Engineer: Which surface of bacterial Protease I does this 71-residue minibinder cover?

Target: MSNALNGKRIAILVTDGFEQVELTGPKQALEQAGATVKILSSQDGKVKGWNHDKPADDFQVDATFKSANAGDYDGIVLPGGVQNSDTIRLDSDAQKIVTEASQSGKLLAVICHGGWLLISAGLVKGKTMTSFKTLKDDLVNAGAEWVDQEVVTDGNLISSRQPDDIPAFNRTLIDALSA

Starting binder: SDLTDEEVIALAEYVLANATDEDFKAIVENDYAEFLEYVEEEELDEEQLSYYKYFRQMLIEMAEQFFAEQQ

In silico complex, binder last:
Amino acid sequence: MSNALNGKRIAILVTDGFEQVELTGPKQALEQAGATVKILSSQDGKVKGWNHDKPADDFQVDATFKSANAGDYDGIVLPGGVQNSDTIRLDSDAQKIVTEASQSGKLLAVICHGGWLLISAGLVKGKTMTSFKTLKDDLVNAGAEWVDQEVVTDGNLISSRQPDDIPAFNRTLIDALSA
Amino acid sequence: SDLTDEEVIALAEYVLANATDEDFKAIVENDYAEFLEYVEEEELDEEQLSYYKYFRQMLIEMAEQFFAEQQ
């Protein structure tokens, strides 16, 4: 087991309907590298993952968005899932976390539909990034430059498109956090 | 990777039969079960294909990790 991320703290922000592998993949990789990973959500208790269009497993929530401080984390991971991303983008506490993380130079790693939250928080203008293909027009209209690549890095922002990009997403995220 | 689905299956089954770390085995077992569901589909849409590629890659990487630790 690697020690590259010992002492690093990562928050994964989700609501019900998140794309399950986009949480479990990064969480496993970060923990194997030595990081502490916390699942944050809008409410205490459990949050429901989805495999594409079907309900999947429940996951224990470690803290609520309202109770969390972005300063306690070295990085923020934003899974997608249409249902999750459509819900979380309206959460003012989730928007506050990603805004404060961005302003303090913390790593923001976003995949698939996760970019909707960043659009709603006003954090994409002038950025080069990627996403699931259906977000391209949204990102471009919000002032981003969209590119079709498995991983895009622009400063503190790391973005990927879909589940088969997760291995490259994980490697890039770990490399950025260990630097 | 150039591995066939049958070769990935053989790798996953070998790892499950020989690994001793229960947390690692549980992860391999979960990803293997997911992979098999996609292997059995006659055709995959774009999202299913993305999941298939993900689970396939994870099984290959975990097998590589397993064999590296045996040296």
């Amino acid at each position: 087991m690697s020690n590259a991320l010992n002492g690093k703290r990562i928050a994964i922000l989700v609501t019900d309907g998140f794309e399950q592998v986009e949480l479990t993949g990064p969480k496993q990789a970060l923990e194997q590298a030595g990081a502490t990973v916390k699942i944050l959500s809008s409410q205490d208790g459990k949050v429901k993952g989805w495999n594409h269009d079907k309900p999947a497993d429940d996951f224990q929530v470690d803290a609520t968005f309202k109770s969390a401080n972005a300063g306690d984390y070295d990085g923020i991971v934003l899974p997608g899932g249409v249902q999750n991303s459509d819900t979380i983008r309206l959460d003012s506490d989730a928007q506050k976390i990603v805004t404060e993380a961005s302003q303090s130079g913390k790593l923001l790693a976003v995949i698939c539909h996760g970019g909707w939250l960043l659009i709603s928080a006003g954090l994409v203008k002038g950025k080069t990034m990627t996403s699931f293909k259906t977000l391209k027009d949204d990102l471009v209209n919000a002032g981003a430059e969209w590119v079709d690549q498995e991983v895009v890095t622009d400063g503190n922002l790391i973005s990927s498109r879909q589940p088969d990009d997760i291995p490259a997403f994980n490697r890039t995220l770990i490399d950025a956090l260990s630097a | 990777s150039d591995l066939t689905d049958e070769e990935v299956i053989a790798l996953a089954e070998y790892v499950l039969a020989n690994a001793t770390d229960e947390d690692f085995k549980a992860i391999v077992e979960n990803d293997y079960a997911e992979f098999l569901e996609y292997v059995e589909e006659e055709e995959l849409d774009e999202e299913q294909l993305s999941y298939y590629k993900y689970f396939r890659q994870m099984l290959i990487e975990m097998a590589e990790q397993f064999f590296a630790e045996q040296q």

Analyst: A mostly helical patch, where the target's nonpolar Val21, Pro163, Ile166 and Pro167 sit among its polar Glu19, Gln28, His52, Lys133, Asp164 and Arg171. The binder meets it mainly with its third helix. Every structure and outcome here is computed, not measured. Each mutant is made from, and compared with, the best design so far, the incumbent.

Engineer: How does the mutant with glutamate 34 to glutamine bind?

Analyst: About as the incumbent does, by prediction, so the replacement is not kept. Either side chain, on the binder's second helix, only grazes the target's Asn51, so the charge probably has little to act on.

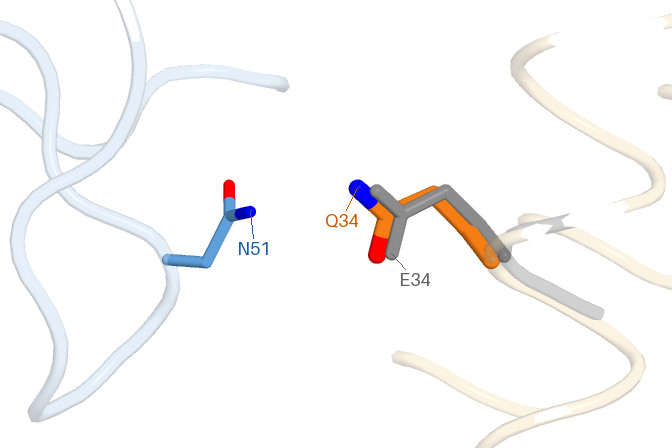
Glutamate 34 to glutamine near the target's Asn51, with the old side chain gray, the new one orange and target residues blue. In every panel, a dashed line is a polar contact in that particular model; the text goes by what most predictions agree on, which may be fewer bonds.

Engineer: Following glutamate 47 to lysine, how does the binder compare?

Analyst: It is predicted to bind worse. Glu47, on the third helix, rests against the target's His52 and hydrogen-bonds to it. Lysine is positive and cannot accept a hydrogen bond, which may suit histidine poorly, though its placement is uncertain.

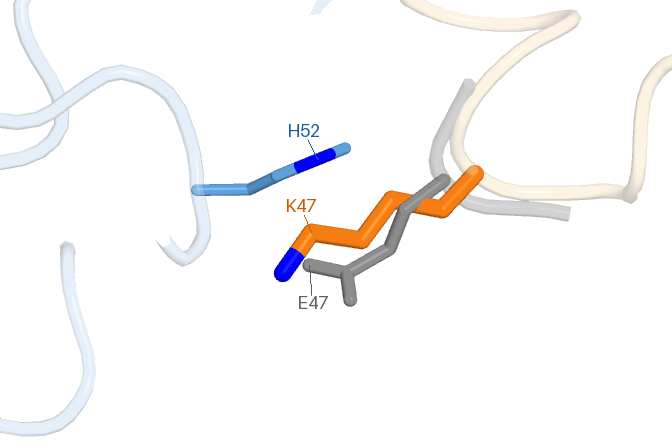
Glutamate 47 to lysine beside the target's His52.

Engineer: Tell me plainly whether tyrosine 54 to leucine helps or harms.

Analyst: It harms predicted binding greatly. Tyr54, on the third helix, lies against the target's Val21, Pro163, Ile166 and Pro167. The mutant cannot be placed reliably, but a smaller, branched side chain probably cannot cover that nonpolar patch as a ring does.

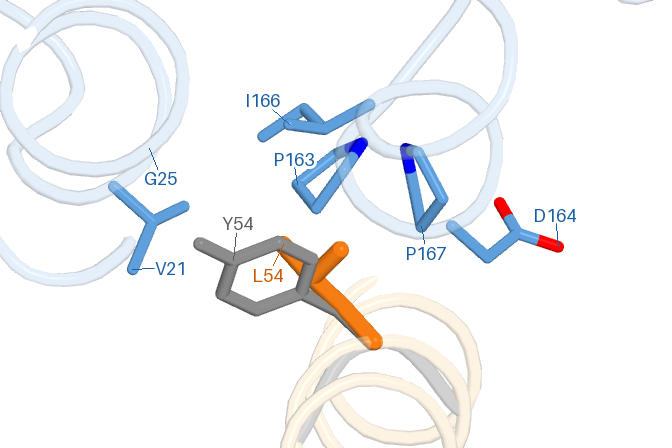
Tyrosine 54 to leucine, overlaid on the earlier pose, with the target's Val21, Pro163, Ile166 and Pro167.

Engineer: Predict the consequence of serine 50 to glutamate.

Analyst: Probably much weaker engagement. Ser50, on the third helix, touches the target's Pro163 and hydrogen-bonds to both backbone and side chain of its Asp164. The new arrangement is unresolved; I infer that glutamate is too long and repels the aspartate.

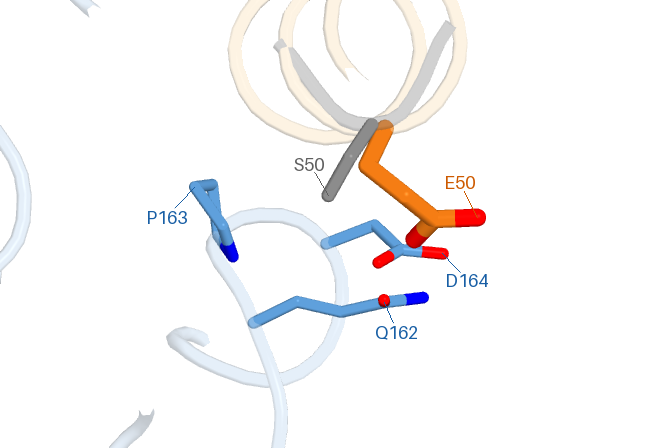
Serine 50 to glutamate, overlaid on the earlier pose, with the target's Gln162, Pro163 and Asp164.

Engineer: Describe binding with tyrosine 54 to phenylalanine.

Analyst: It is modelled as weaker than the incumbent's, though the loss is smaller than with leucine. Keeping the ring probably preserves some coverage of the nonpolar patch. The mutant's pose is uncertain, and tyrosine's contacts do not explain why its hydroxyl matters.

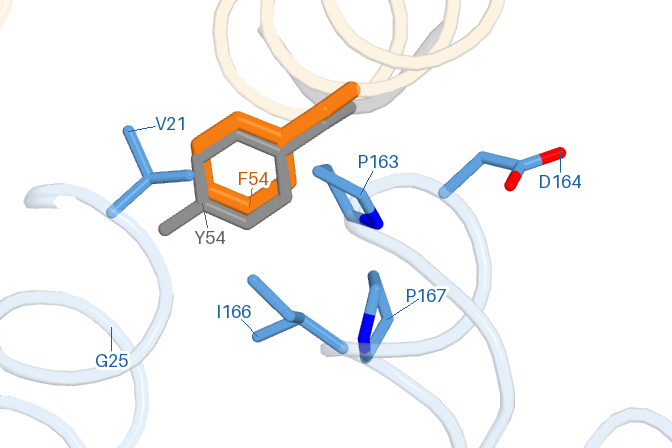
Tyrosine 54 to phenylalanine among the target's Val21, Pro163, Ile166 and Pro167.

Engineer: After isoleucine 27 to glutamine, how does the binder compare?

Analyst: It is predicted to bind better and becomes the incumbent. Ile27, on the second helix, leans on the target's Gln28, whereas Gln27 hydrogen-bonds to the target's Gln32. An amide seems a better match than a hydrocarbon for this polar stretch.

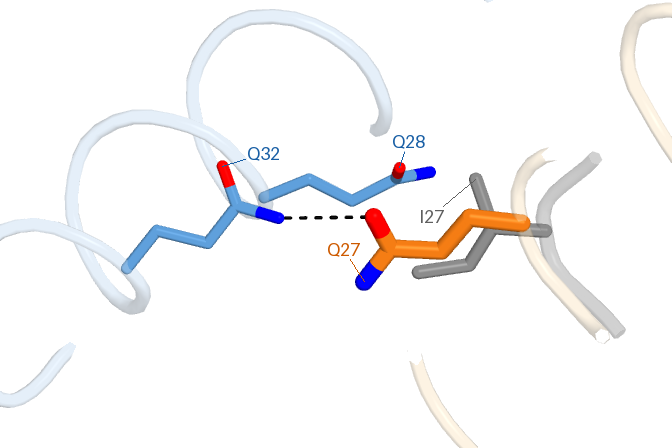
Isoleucine 27 to glutamine beside the target's Gln28 and Gln32.

Engineer: Does tyrosine 51 to glutamate help or harm?

Analyst: It harms computed binding. Tyr51, on the third helix, contacts the target's Glu19, Val21 and Pro163, hydrogen-bonding to Glu19 and the backbone of His52. Glutamate still touches Val21 and Pro163, but loses those bonds and puts a negative charge near Glu19, probably causing repulsion. The binder's Glu61 also loses its salt bridge to the target's Arg171.

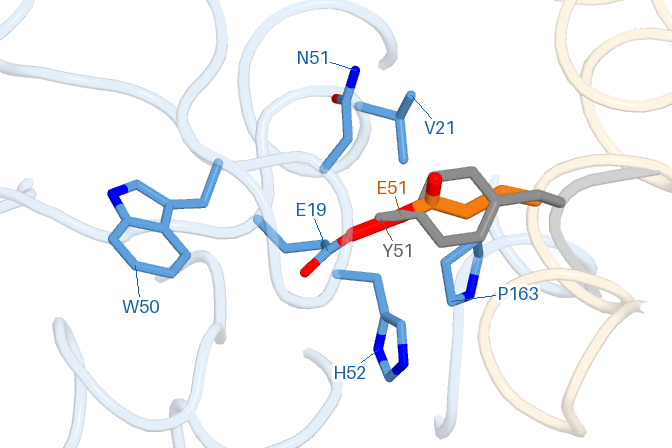
Tyrosine 51 to glutamate among the target's Glu19, Val21, His52 and Pro163.

Engineer: What do you expect from glutamate 46 to aspartate, tyrosine 54 to proline and glutamate 61 to threonine together?

Analyst: Probably far weaker engagement, with no dependable pose. On the third helix, Glu46 and Glu61 form salt bridges to the target's Lys133 and Arg171 respectively, which shorter side chains may not reach. Proline removes the Tyr54 ring and may kink the helix. The blame cannot be apportioned.

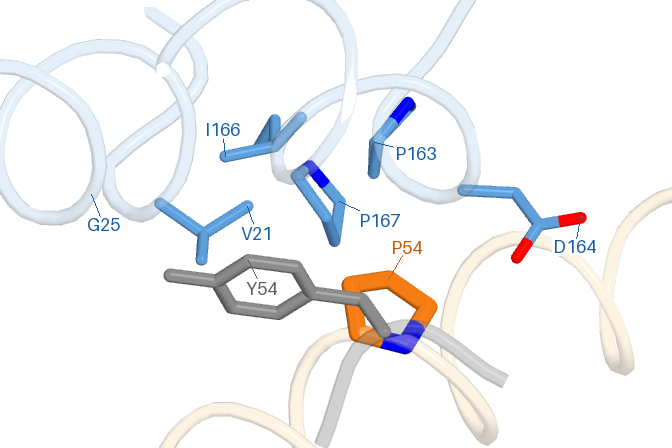
Tyrosine 54 to proline among the target's Val21, Pro163, Ile166 and Pro167.

Engineer: How does the mutant with glutamine 57 to glutamate bind?

Analyst: Its predicted binding about matches the incumbent's, so the incumbent stays. Both side chains reach from the third helix to the target's Pro167, suggesting that their shared shape matters more than charge. The binder's Ser50 gains packing against the target's Asp164, without evident benefit.

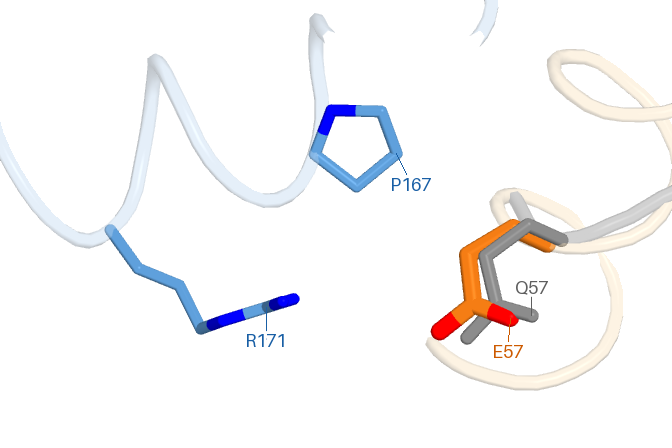
Glutamine 57 to glutamate near the target's Pro167 and Arg171.

Engineer: Following glutamate 61 to isoleucine, how does the binder fare?

Analyst: It is expected to bind better, and Ile61 joins Gln27 in the incumbent. This third-helix position trades its salt bridge with the target's Arg171 for contact with Pro167, while the binder's Gln57 gains a hydrogen bond to the backbone of the target's Asp164. Covering proline's nonpolar ring may be worth more than a charge pair that competes with water.

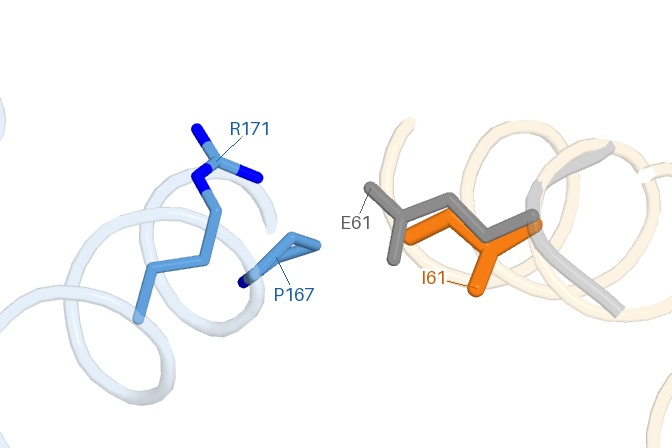
Glutamate 61 to isoleucine near the target's Pro167 and Arg171.

Engineer: Plainly, does glutamate 47 to proline help or harm?

Analyst: Neither, really, in the prediction, so Glu47 stays. Proline loses the hydrogen bond to the target's His52 but still rests against it, and the binder's Tyr51 gains contact with the target's Asn51. That bond looks dispensable, so lysine's problem may be its charge or length. Proline is probably tolerated because it sits near the helix's start.

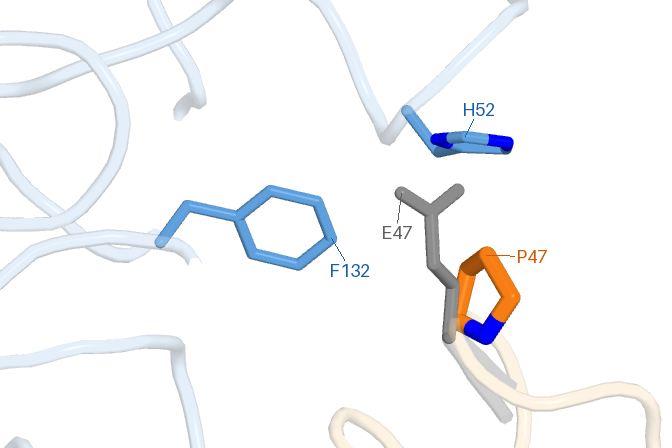
Glutamate 47 to proline near the target's His52 and Phe132.

Engineer: Predict the effect of tyrosine 51 to tryptophan.

Analyst: Probably much weaker engagement. No trustworthy pose emerges, but the larger ring may not fit by the target's Val21 and Pro163, and it lacks tyrosine's hydroxyl for bonding to Glu19 and the His52 backbone. Being aromatic is apparently not enough.

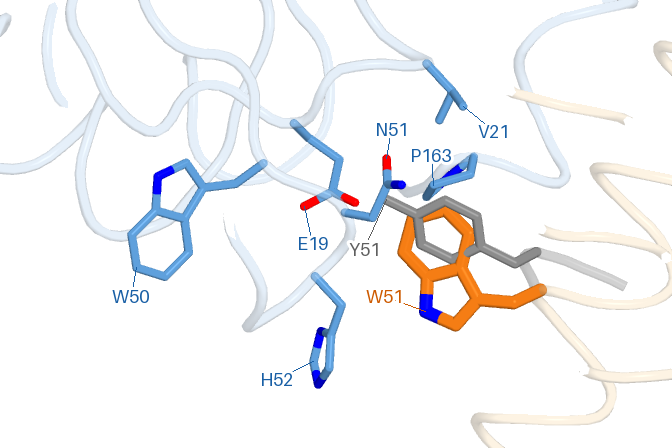
Tyrosine 51 to tryptophan among the target's Glu19, Val21, His52 and Pro163.

Engineer: Describe binding with lysine 53 to leucine.

Analyst: It is modelled as far weaker than the incumbent's. Lys53, on the third helix, lies against the target's Asp164; where leucine would sit is unclear. A positive charge near that acid may help, but no salt bridge appears, so the contacts leave the size of the loss unexplained.

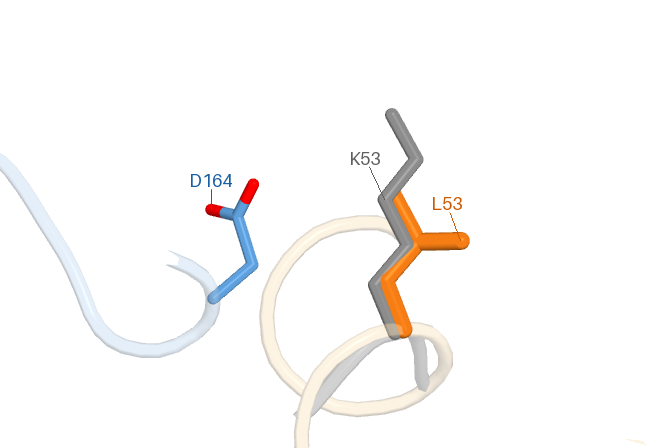
Lysine 53 to leucine, overlaid on the earlier pose, with the target's Asp164.

Engineer: After glutamate 34 to threonine, glutamate 47 to leucine and tyrosine 51 to proline, how does the binder compare?

Analyst: It is predicted to bind far worse and cannot be positioned with confidence. In the incumbent, Glu34 skims the target's Asn51, Glu47 bonds to its His52, and Tyr51 links its Glu19 and His52. Losing that tyrosine to a helix-breaking proline is a plausible cause, but this mutant does not isolate it.

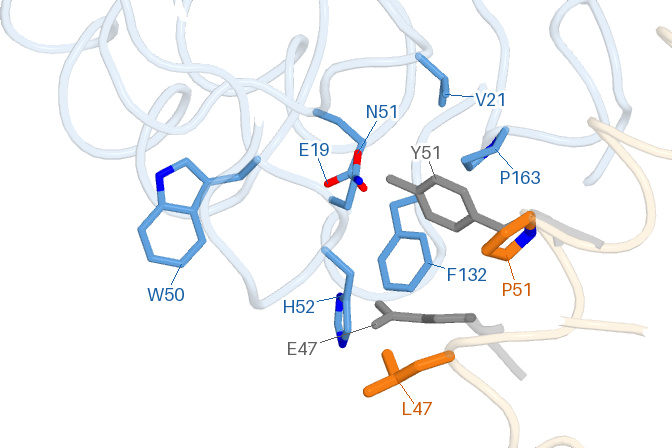
Tyrosine 51 to proline and glutamate 47 to leucine, overlaid on the earlier pose, with the target's Glu19, Val21, His52 and Pro163.

Engineer: Do aspartate 23 to lysine, glutamate 40 to alanine and methionine 62 to tyrosine together help or harm?

Analyst: They help predicted binding, and all three enter the incumbent. Positions 23 and 40, on the second helix, make no consistent target contact before or after. Neither does Met62 on the third, but Tyr62 hydrogen-bonds to the target's Gln28. That bond may contribute, as may the reduced negative charge; no single replacement can take the credit.

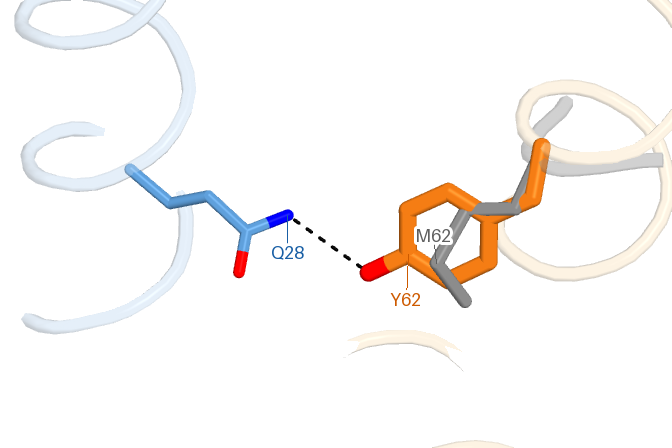
Methionine 62 to tyrosine beside the target's Gln28.

Engineer: What do you expect from asparagine 30 to glutamate, phenylalanine 55 to alanine and phenylalanine 67 to alanine?

Analyst: Probably far weaker engagement, with the pose unresolved. Phe55, on the third helix, presses on the target's Val21. Asn30, on the second, and Phe67, on the third, have no lasting target contact, although replacing them could affect the binder's own fold.

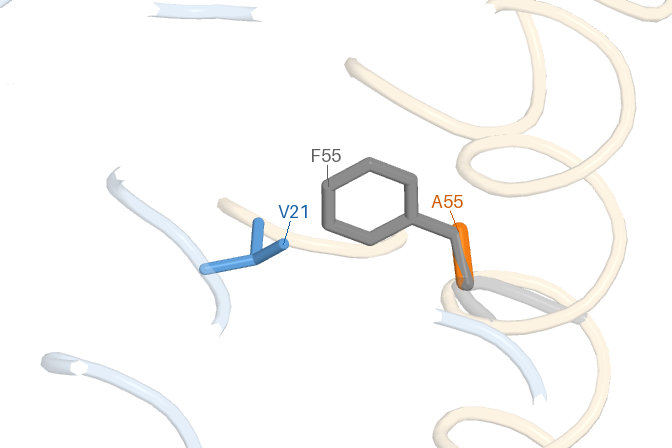
Phenylalanine 55 to alanine, overlaid on the earlier pose, with the target's Val21.

Engineer: How does the mutant with only phenylalanine 55 to alanine bind?

Analyst: Far more weakly than the incumbent, by prediction, so this replacement alone suffices for a large loss. The pose is again uncertain, but alanine's methyl group probably leaves a gap where the ring meets the target's Val21.

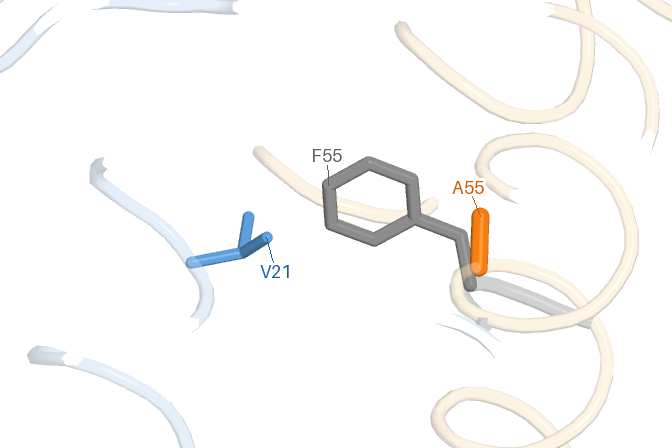
Phenylalanine 55 to alanine beside the target's Val21.

Engineer: Which design comes out best overall?

Analyst: The one carrying Lys23, Gln27, Ala40, Ile61 and Tyr62. It is predicted to bind far better than the start, with a confidently modelled interface.

Final binder: SDLTDEEVIALAEYVLANATDEKFKAQVENDYAEFLEYVAEEELDEEQLSYYKYFRQMLIIYAEQFFAEQQ

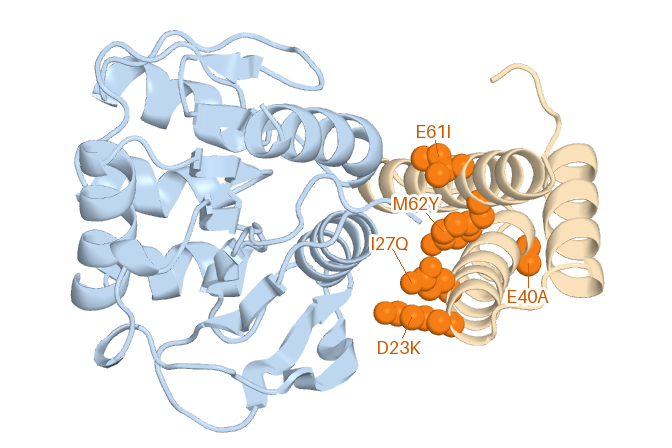
The final complex, with the target pale blue, the binder pale orange and side chains that differ from the start as orange spheres.

Engineer: What does this target want from a binder?

Analyst: The predictions favor an aromatic core around the target's Val21: tyrosine at binder position 51, bonding to the target's Glu19 and His52 backbone, tyrosine at 54 over the nonpolar patch, and phenylalanine at 55. Beside the target's Asp164, they favor a small hydrogen-bonding serine at 50 and lysine at 53.

Around that core, they favor nonpolar isoleucine at 61 against the target's Pro167 and polar partners for its Gln32 and Gln28: glutamine at 27 and, less certainly, tyrosine at 62. The binder's Glu46 keeps its salt bridge to the target's Lys133, though its value is never isolated. Positions 34 and 57 tolerate exchanging acid and amide, and 47 tolerates proline.

They disfavor lysine at 47, leucine at 53, acids at 50 or 51 facing the target's own acids, a bulkier ring at 51, and any of the tested ways of trimming Tyr54 or Phe55.